Designing a minibinder against a scabin-related ADP-ribosyltransferase

The target is a scabin-related ADP-ribosyltransferase from Pseudomonadota.

Target sequence: MNLYRYAPNPVSWIDPWGLACEGDGAGKPSGKPGFVFRGDGRSPDVVFSEGFQPLGKNTDLYNYALKNEPSIFVSTSKSPTAAREFAEMQGGGYVYTIKGQPGGIDVNAVLGSKSPFPHELEIAVPGGIHPSSIMGARQVDPNGSFIGPFIKNPVYVGN

Starting binder sequence: QKYFYPKGYETSPEIPPNALRFKTFEEHKKFMENFREERKKRRKENGEDDEDEDFLDLVRRLAQ

The predicted pose of the binder on its target:
């Protein structure tokens, strides 16, 4: 008997914008996760090849959300605004569009009132993000504005 | 070390020497609140406050 059947669902990604569930109306709605976004200074040449890798082994979500020290986590956000701001803080870069990660952790849902930056709408992804999960990128200038076209990732595997 | 760092540095092999850093959580939180509010104000003044909605529409079209 598996006692973990009564534990809270460890995967709690919810698409508040309904991106994954808004099909063409003729097809079946799918429970597919929505998209998350990451501001990063690295270019698509690197990111479409390597994905996003965690920088450490610390598993403490609260410490990670609070201090951003090396951990098993890679940060994403449900908010493209937050992603642009993080790219801007790096002097410009890109906002990466990433399909919802099944193991992604909604930091606000888990930490509740202890969440240190609730406006970031952070989804913490343990273990990193594979290149096939990255739909593409759009450049952000040093002032946080989108510039140029959406750059598609040729190795992206959609639904 | 007792510093608080903004997001984005977790992708570097080491924290850059010029990284933004704060000795207390309250300093970090206040910086982020001010940064966010200043950016929101600037986007509104420049007529860019719908930029995220346009971006999300683009993502929806590409996800078909």

Every structure and outcome here is a computed prediction, and none comes from a laboratory measurement.

True or false: would the A63I variant outperform the starting design in binding the target? Result: false, it is predicted to underperform. A63, near the end of the binder's second helix, rests against the target's F35. Isoleucine keeps that contact and reaches the target's M135, but the binder's V59 loses touch with both. The larger, branched side chain may crowd its neighbor out, so alanine stays.

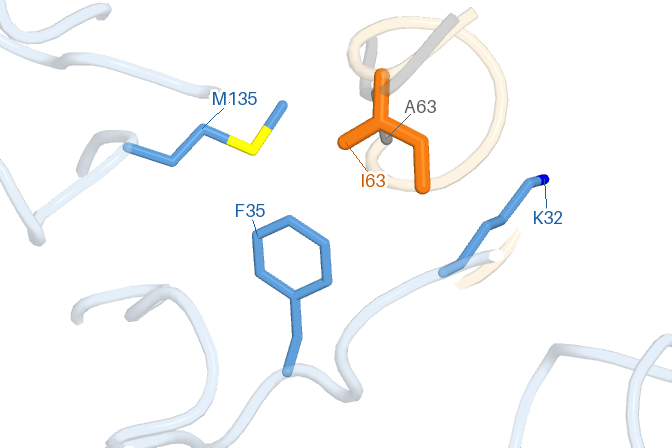
Close-up of A63I near the target's K32, F35 and M135, with the old side chain in gray, the new one in orange and target residues in blue. Throughout, dashed lines are the polar contacts of just the one model drawn; only those that persist from model to model count as bonds in the text.

Would F55M make the binder better? Result: probably not; the prediction looks worse. F55, in the second helix, sits among the target's F37, P80, V95, R138, F146 and F150. Methionine reaches most of these but misses V95, and hydrogen bonds to the target's H119 and F146 disappear elsewhere. A flexible chain probably fills this largely hydrophobic pocket less well than a broad, rigid ring. Phenylalanine is kept.

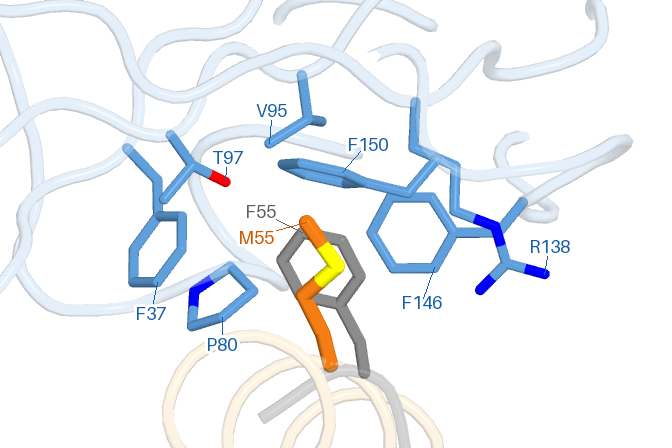
Close-up of F55M among the target's F37, P80, V95, R138, F146 and F150.

Would the binder bind better or worse after E10D? Result: neither, the predicted binding is similar. E10, in the binder's opening loop, forms a salt bridge with the target's R38, lies against Y64 and hydrogen-bonds to N68. The shorter aspartate retains only the salt bridge, which suggests that the other contacts are dispensable in this design. With nothing gained, E10 stays.

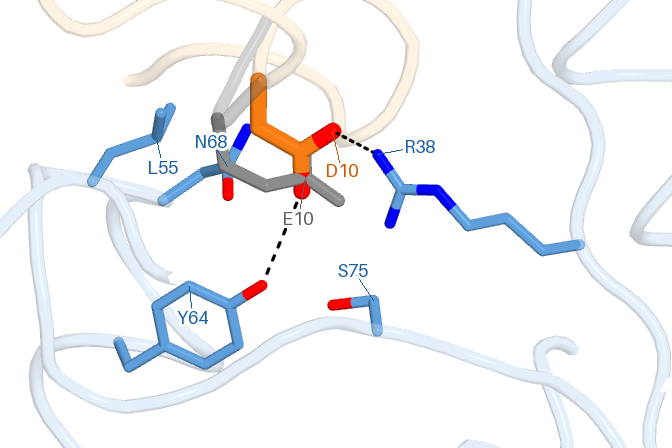
Close-up of E10D with the target's R38, Y64 and N68.

Does F31W help or harm the binder's predicted binding? Result: neither, really. F31, in the first helix, only grazes the target's M89, and the larger tryptophan settles against it. Meanwhile the binder's R43 loses its salt bridge to the target's E85. The extra nonpolar contact brings no net benefit, and the replacement is set aside.

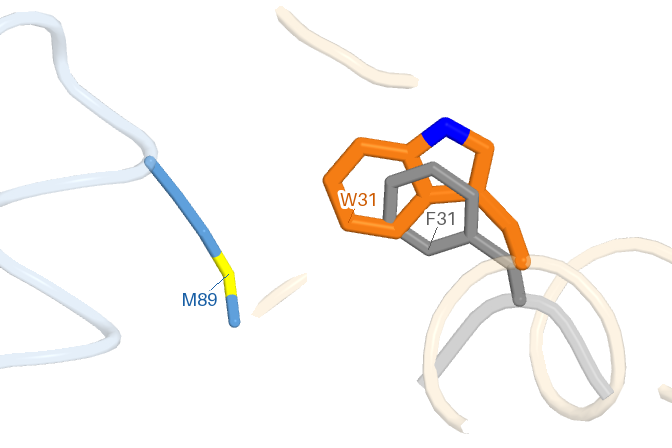
Close-up of F31W beside the target's M89.

True or false: would the E51K variant outperform the starting design? Result: false, the two are predicted to tie. E51, in the second helix, lies against the target's R84 and F146, forming a salt bridge with the arginine and a hydrogen bond to the phenylalanine's backbone. Lysine reverses the charge and hardly meets R84 at all. These attractive-looking contacts seem to be optional, perhaps because the binder's D52 also pairs with R84. The design is left as it is.

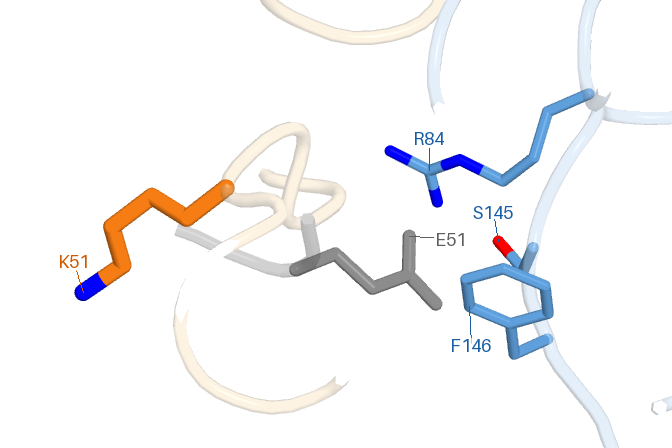
Close-up of E51K with the target's R84, S145 and F146.

Would R43Q make the binder better? Result: probably not; it looks unchanged in the prediction. R43, in the first helix, forms a salt bridge with the target's E85 but also sits near the positive R84. Neutral glutamine gives up both the attraction and the repulsion, while the binder's R39 moves up against those same target residues. The effects may roughly cancel, and R43 remains.

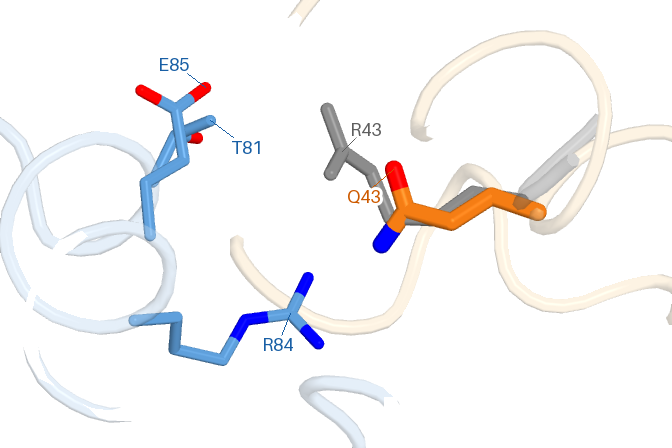
Close-up of R43Q near the target's T81, R84 and E85.

Would the binder bind better or worse after L62P? Result: worse, according to the prediction. L62, late in the second helix, covers the target's M135 and F150. Proline leaves both and just brushes K152, and the binder's A63 comes away from the target's F35. Proline lacks the backbone hydrogen that a helix needs, so it may distort the helix end as well as removing nonpolar contact. Leucine is retained.

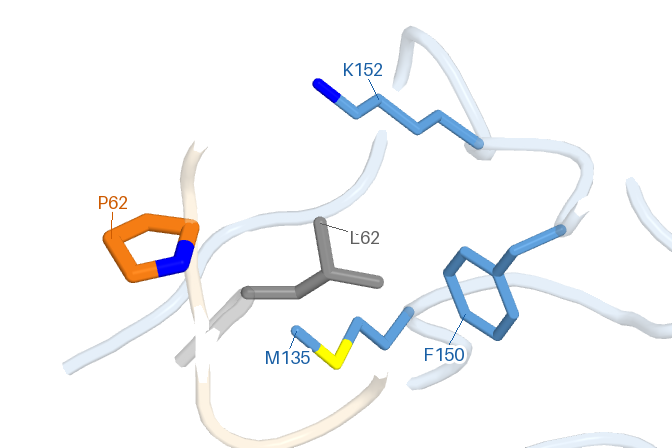
Close-up of L62P with the target's M135, F150 and K152.

Does E10F help or harm predicted binding? Result: neither, really. Phenylalanine gives up the glutamate's salt bridge to the target's R38 and its contacts with Y64 and N68, and only skims L55 and N68. So even the negative charge appears dispensable at this stage, although the contacts do not show what compensates. The starting design is still the best design so far.

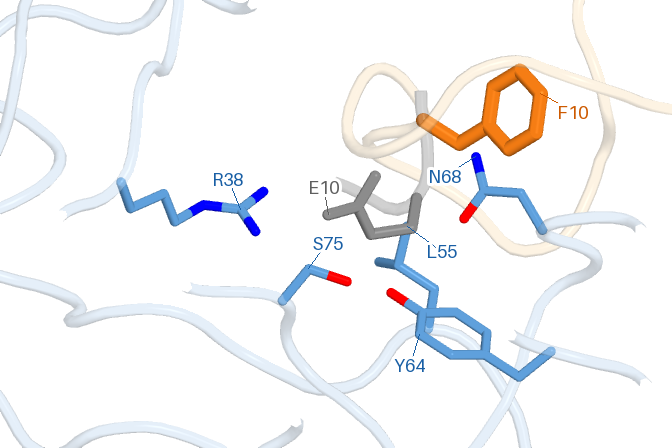
Close-up of E10F with the target's R38, L55, Y64 and N68.

True or false: would the P17E variant outperform the best design so far? Result: true, it is predicted to outperform it. Position 17 lies in the loop before the first helix, and neither proline nor glutamate makes lasting contact with the target. Elsewhere, the binder's Y5 backbone and K7 gain hydrogen bonds to the target's N68, replacing one from P6, and the binder's K29 meets the target's F117. Removing a rigid proline may let the loop settle differently, though any such effect is indirect. P17E is carried forward.

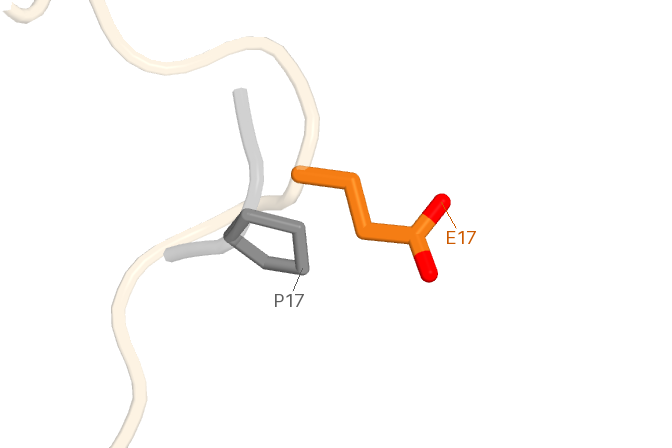
Close-up of P17E, with no target residue near enough to be drawn.

Would F25I make the binder better? Result: probably, yes; predicted binding improves. F25, in the first helix, touches the target's L66, P116 and F117. Isoleucine keeps L66 and adds K67, leaving the other residues, while the binder's K29 extends its contact from F117 to P116. A smaller hydrophobic side chain may let this part of the helix fit more comfortably. F25I joins P17E in the best design so far.

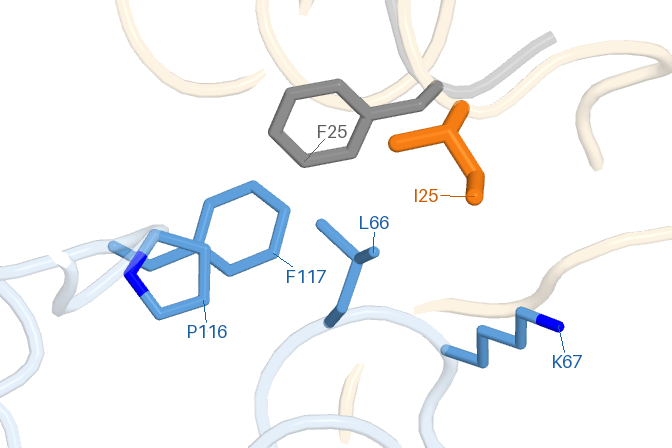
Close-up of F25I with the target's L66, K67, P116 and F117.

Would the binder bind better or worse after E10L? Result: worse, apparently, in the model. In the updated design, E10 pairs with the target's R38, lies against Y64 and hydrogen-bonds to the backbone of S75. Leucine touches only N68. The surrounding loop finds some new contacts but loses hydrogen bonds from the binder's K7 to N68 and from its G8 backbone to R38. Since phenylalanine was tolerated earlier, lost charge alone is an incomplete explanation; either leucine fits poorly or the loop now depends more on glutamate. E10 is kept.

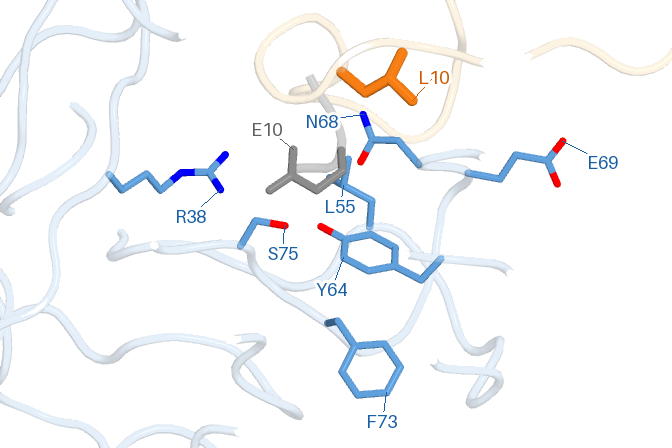
Close-up of E10L with the target's R38, Y64, N68 and S75.

Does P6R help or harm predicted binding? Result: it harms, and by a wide margin. P6, in the opening loop, rests on the target's M89. Arginine preserves that contact and adds a salt bridge to the target's E120, but the binder's K7 loses its hydrogen bond to N68, and its E10 loses hold of Y64 and S75. Proline's stiffness probably helps position these neighbors, and a new charge pair does not make up for it. P6 stays.

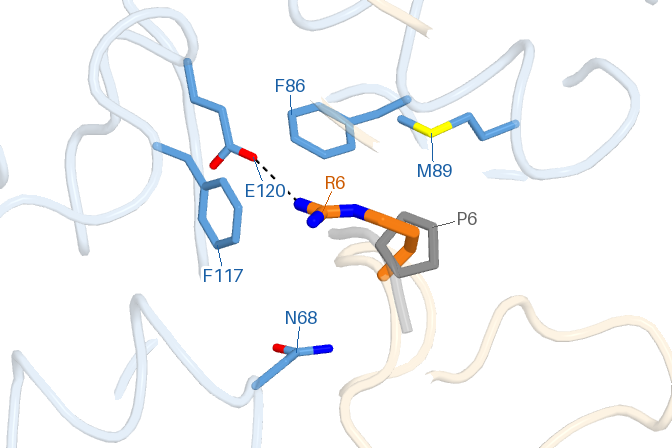
Close-up of P6R with the target's N68, M89 and E120.

True or false: would the Y9F variant outperform the best design so far? Result: false, it is predicted to fall far short. Y9, in the same loop, lies against the target's Q90, and so does phenylalanine, which lacks only the hydroxyl group. Nearby hydrogen bonds shuffle, with the binder's K7 trading the target's N68 for the backbone of A65. These small shifts do not explain so large a loss. The hydroxyl may help shape the binder's own loop, and tyrosine is retained.

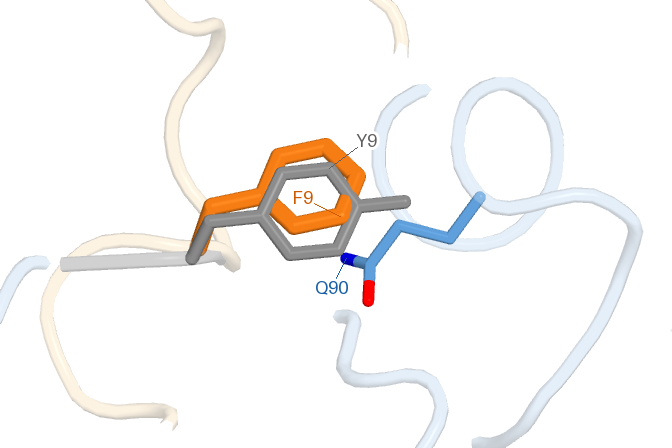
Close-up of Y9F beside the target's Q90.

Would D50E make the binder better? Result: probably, yes, going by the prediction. Position 50 is in the second helix, and neither acid has a persistent contact with the target. Elsewhere the binder's R39 gains contact with the target's E85, amid mixed changes that offer no clear explanation. Glutamate generally suits a helix better than aspartate, so it may steady this one while keeping the charge. D50E is adopted alongside P17E and F25I.

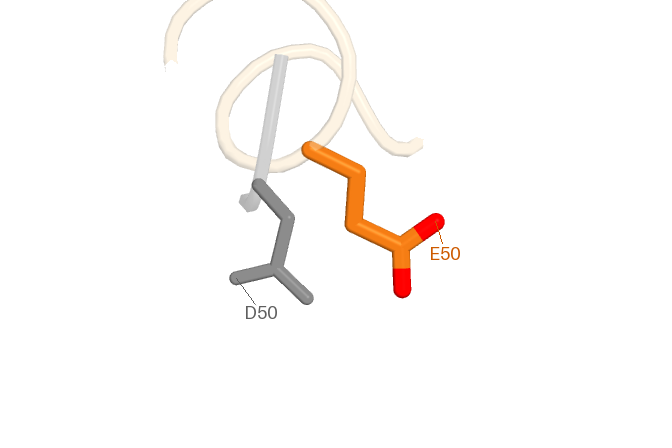
Close-up of D50E, which has no target residue close enough to show.

Would the binder bind better or worse after L62E? Result: neither, it is expected to be similar. Like leucine, glutamate lies against the target's M135 and F150, and it adds a salt bridge to K152, although the binder's F55 loses contact with F150. Set beside the proline trial, this suggests that position 62 needs a helix-friendly side chain long enough to cover the patch, and can tolerate a charged tip. Leucine stays in place.

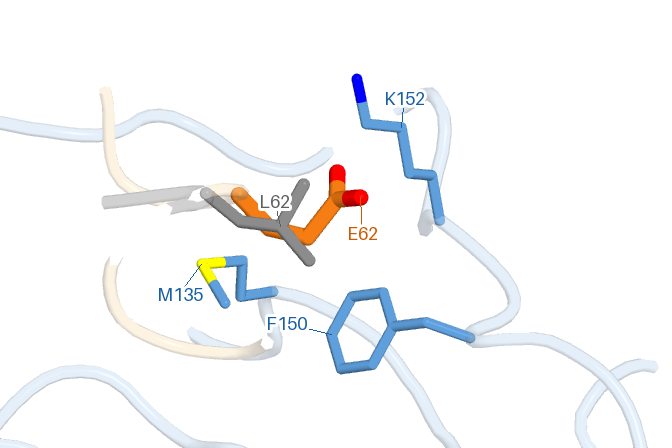
Close-up of L62E with the target's M135, F150 and K152.

Does R43K help or harm predicted binding? Result: it harms. R43 now lies against the target's T81 and forms a salt bridge with E85. Lysine has the same charge, yet makes no bridge and only grazes T81, perhaps because it lacks arginine's reach and broad tip. Glutamine lost that bridge without penalty in the starting design, so the cost may depend on the changed surroundings or on leaving an unpaired positive charge near the target's R84. Arginine is kept.

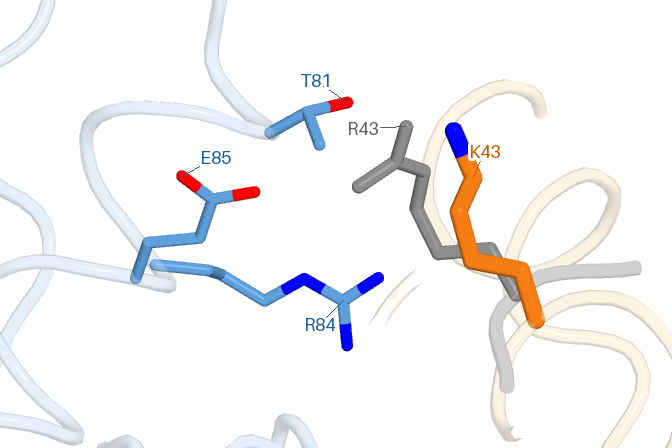
Close-up of R43K near the target's T81, R84 and E85.

True or false: would the F55I variant outperform the best design so far? Result: false, it is predicted to do far worse. Isoleucine keeps contact with the target's R138 and F146 but no longer reaches F37, P80, V95 or F150. Methionine also fell short here, so hydrophobic character alone seems insufficient; the pocket appears to need the ring's size and shape. F55 remains.

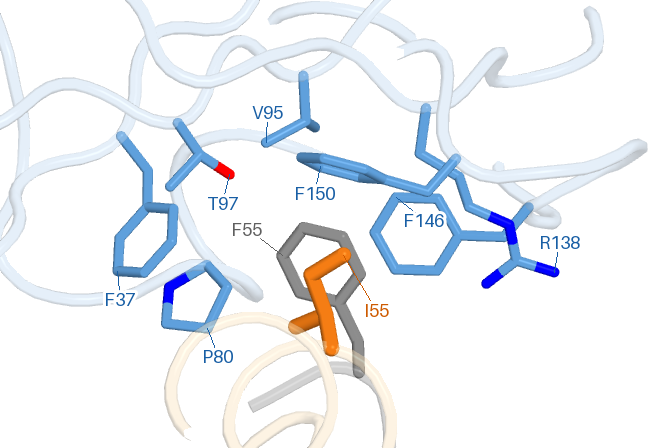
Close-up of F55I among the target's F37, P80, V95, R138, F146 and F150.

The best design overall carries P17E, F25I and D50E. It is predicted to bind far better than the starting design, with a confidently modelled interface.

Final binder sequence: QKYFYPKGYETSPEIPENALRFKTIEEHKKFMENFREERKKRRKENGEDEEDEDFLDLVRRLAQ

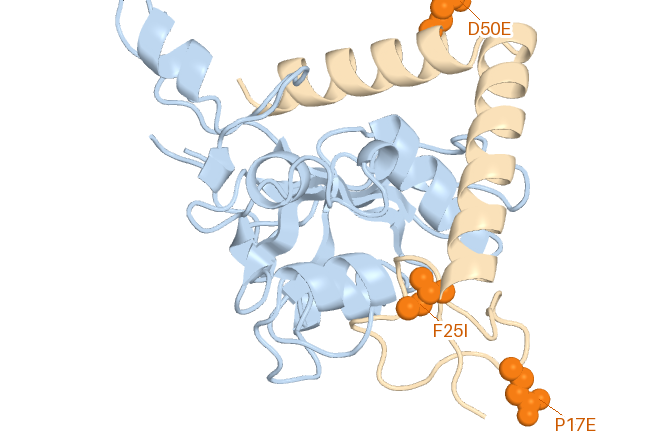
The whole final complex, with the target in pale blue, the binder in pale orange and the side chains that differ from the start as orange spheres.

What, then, does this target want from a binder? Along the second helix, the predictions favor phenylalanine at 55 to fill the pocket lined by the target's F37, P80, V95, F146 and F150. They also favor leucine or glutamate at 62, over the target's M135 and F150, and a small alanine at 63, leaving room for the binder's V59 beside the target's F35.

On the first helix, they favor isoleucine at 25, against the target's L66 and K67, and arginine at 43, facing E85. In the opening loop they favor proline at 6, tyrosine at 9 and glutamate at 10, around a K7 that pairs with the target's E120 and E122. That lysine, like the binder's M32 against the target's F86, M89 and F117, is prominent in the model but untested. Away from the interface, glutamate is favored at 17 and 50, probably for its effect on the binder's own shape.

The predictions argue against a smaller side chain at 55, proline at 62, isoleucine at 63, lysine at 43, leucine at 10, arginine at 6 and loss of the hydroxyl at 9. An added salt bridge brings no predicted gain at either 6 or 62, so judge each new contact together with what its neighbors lose.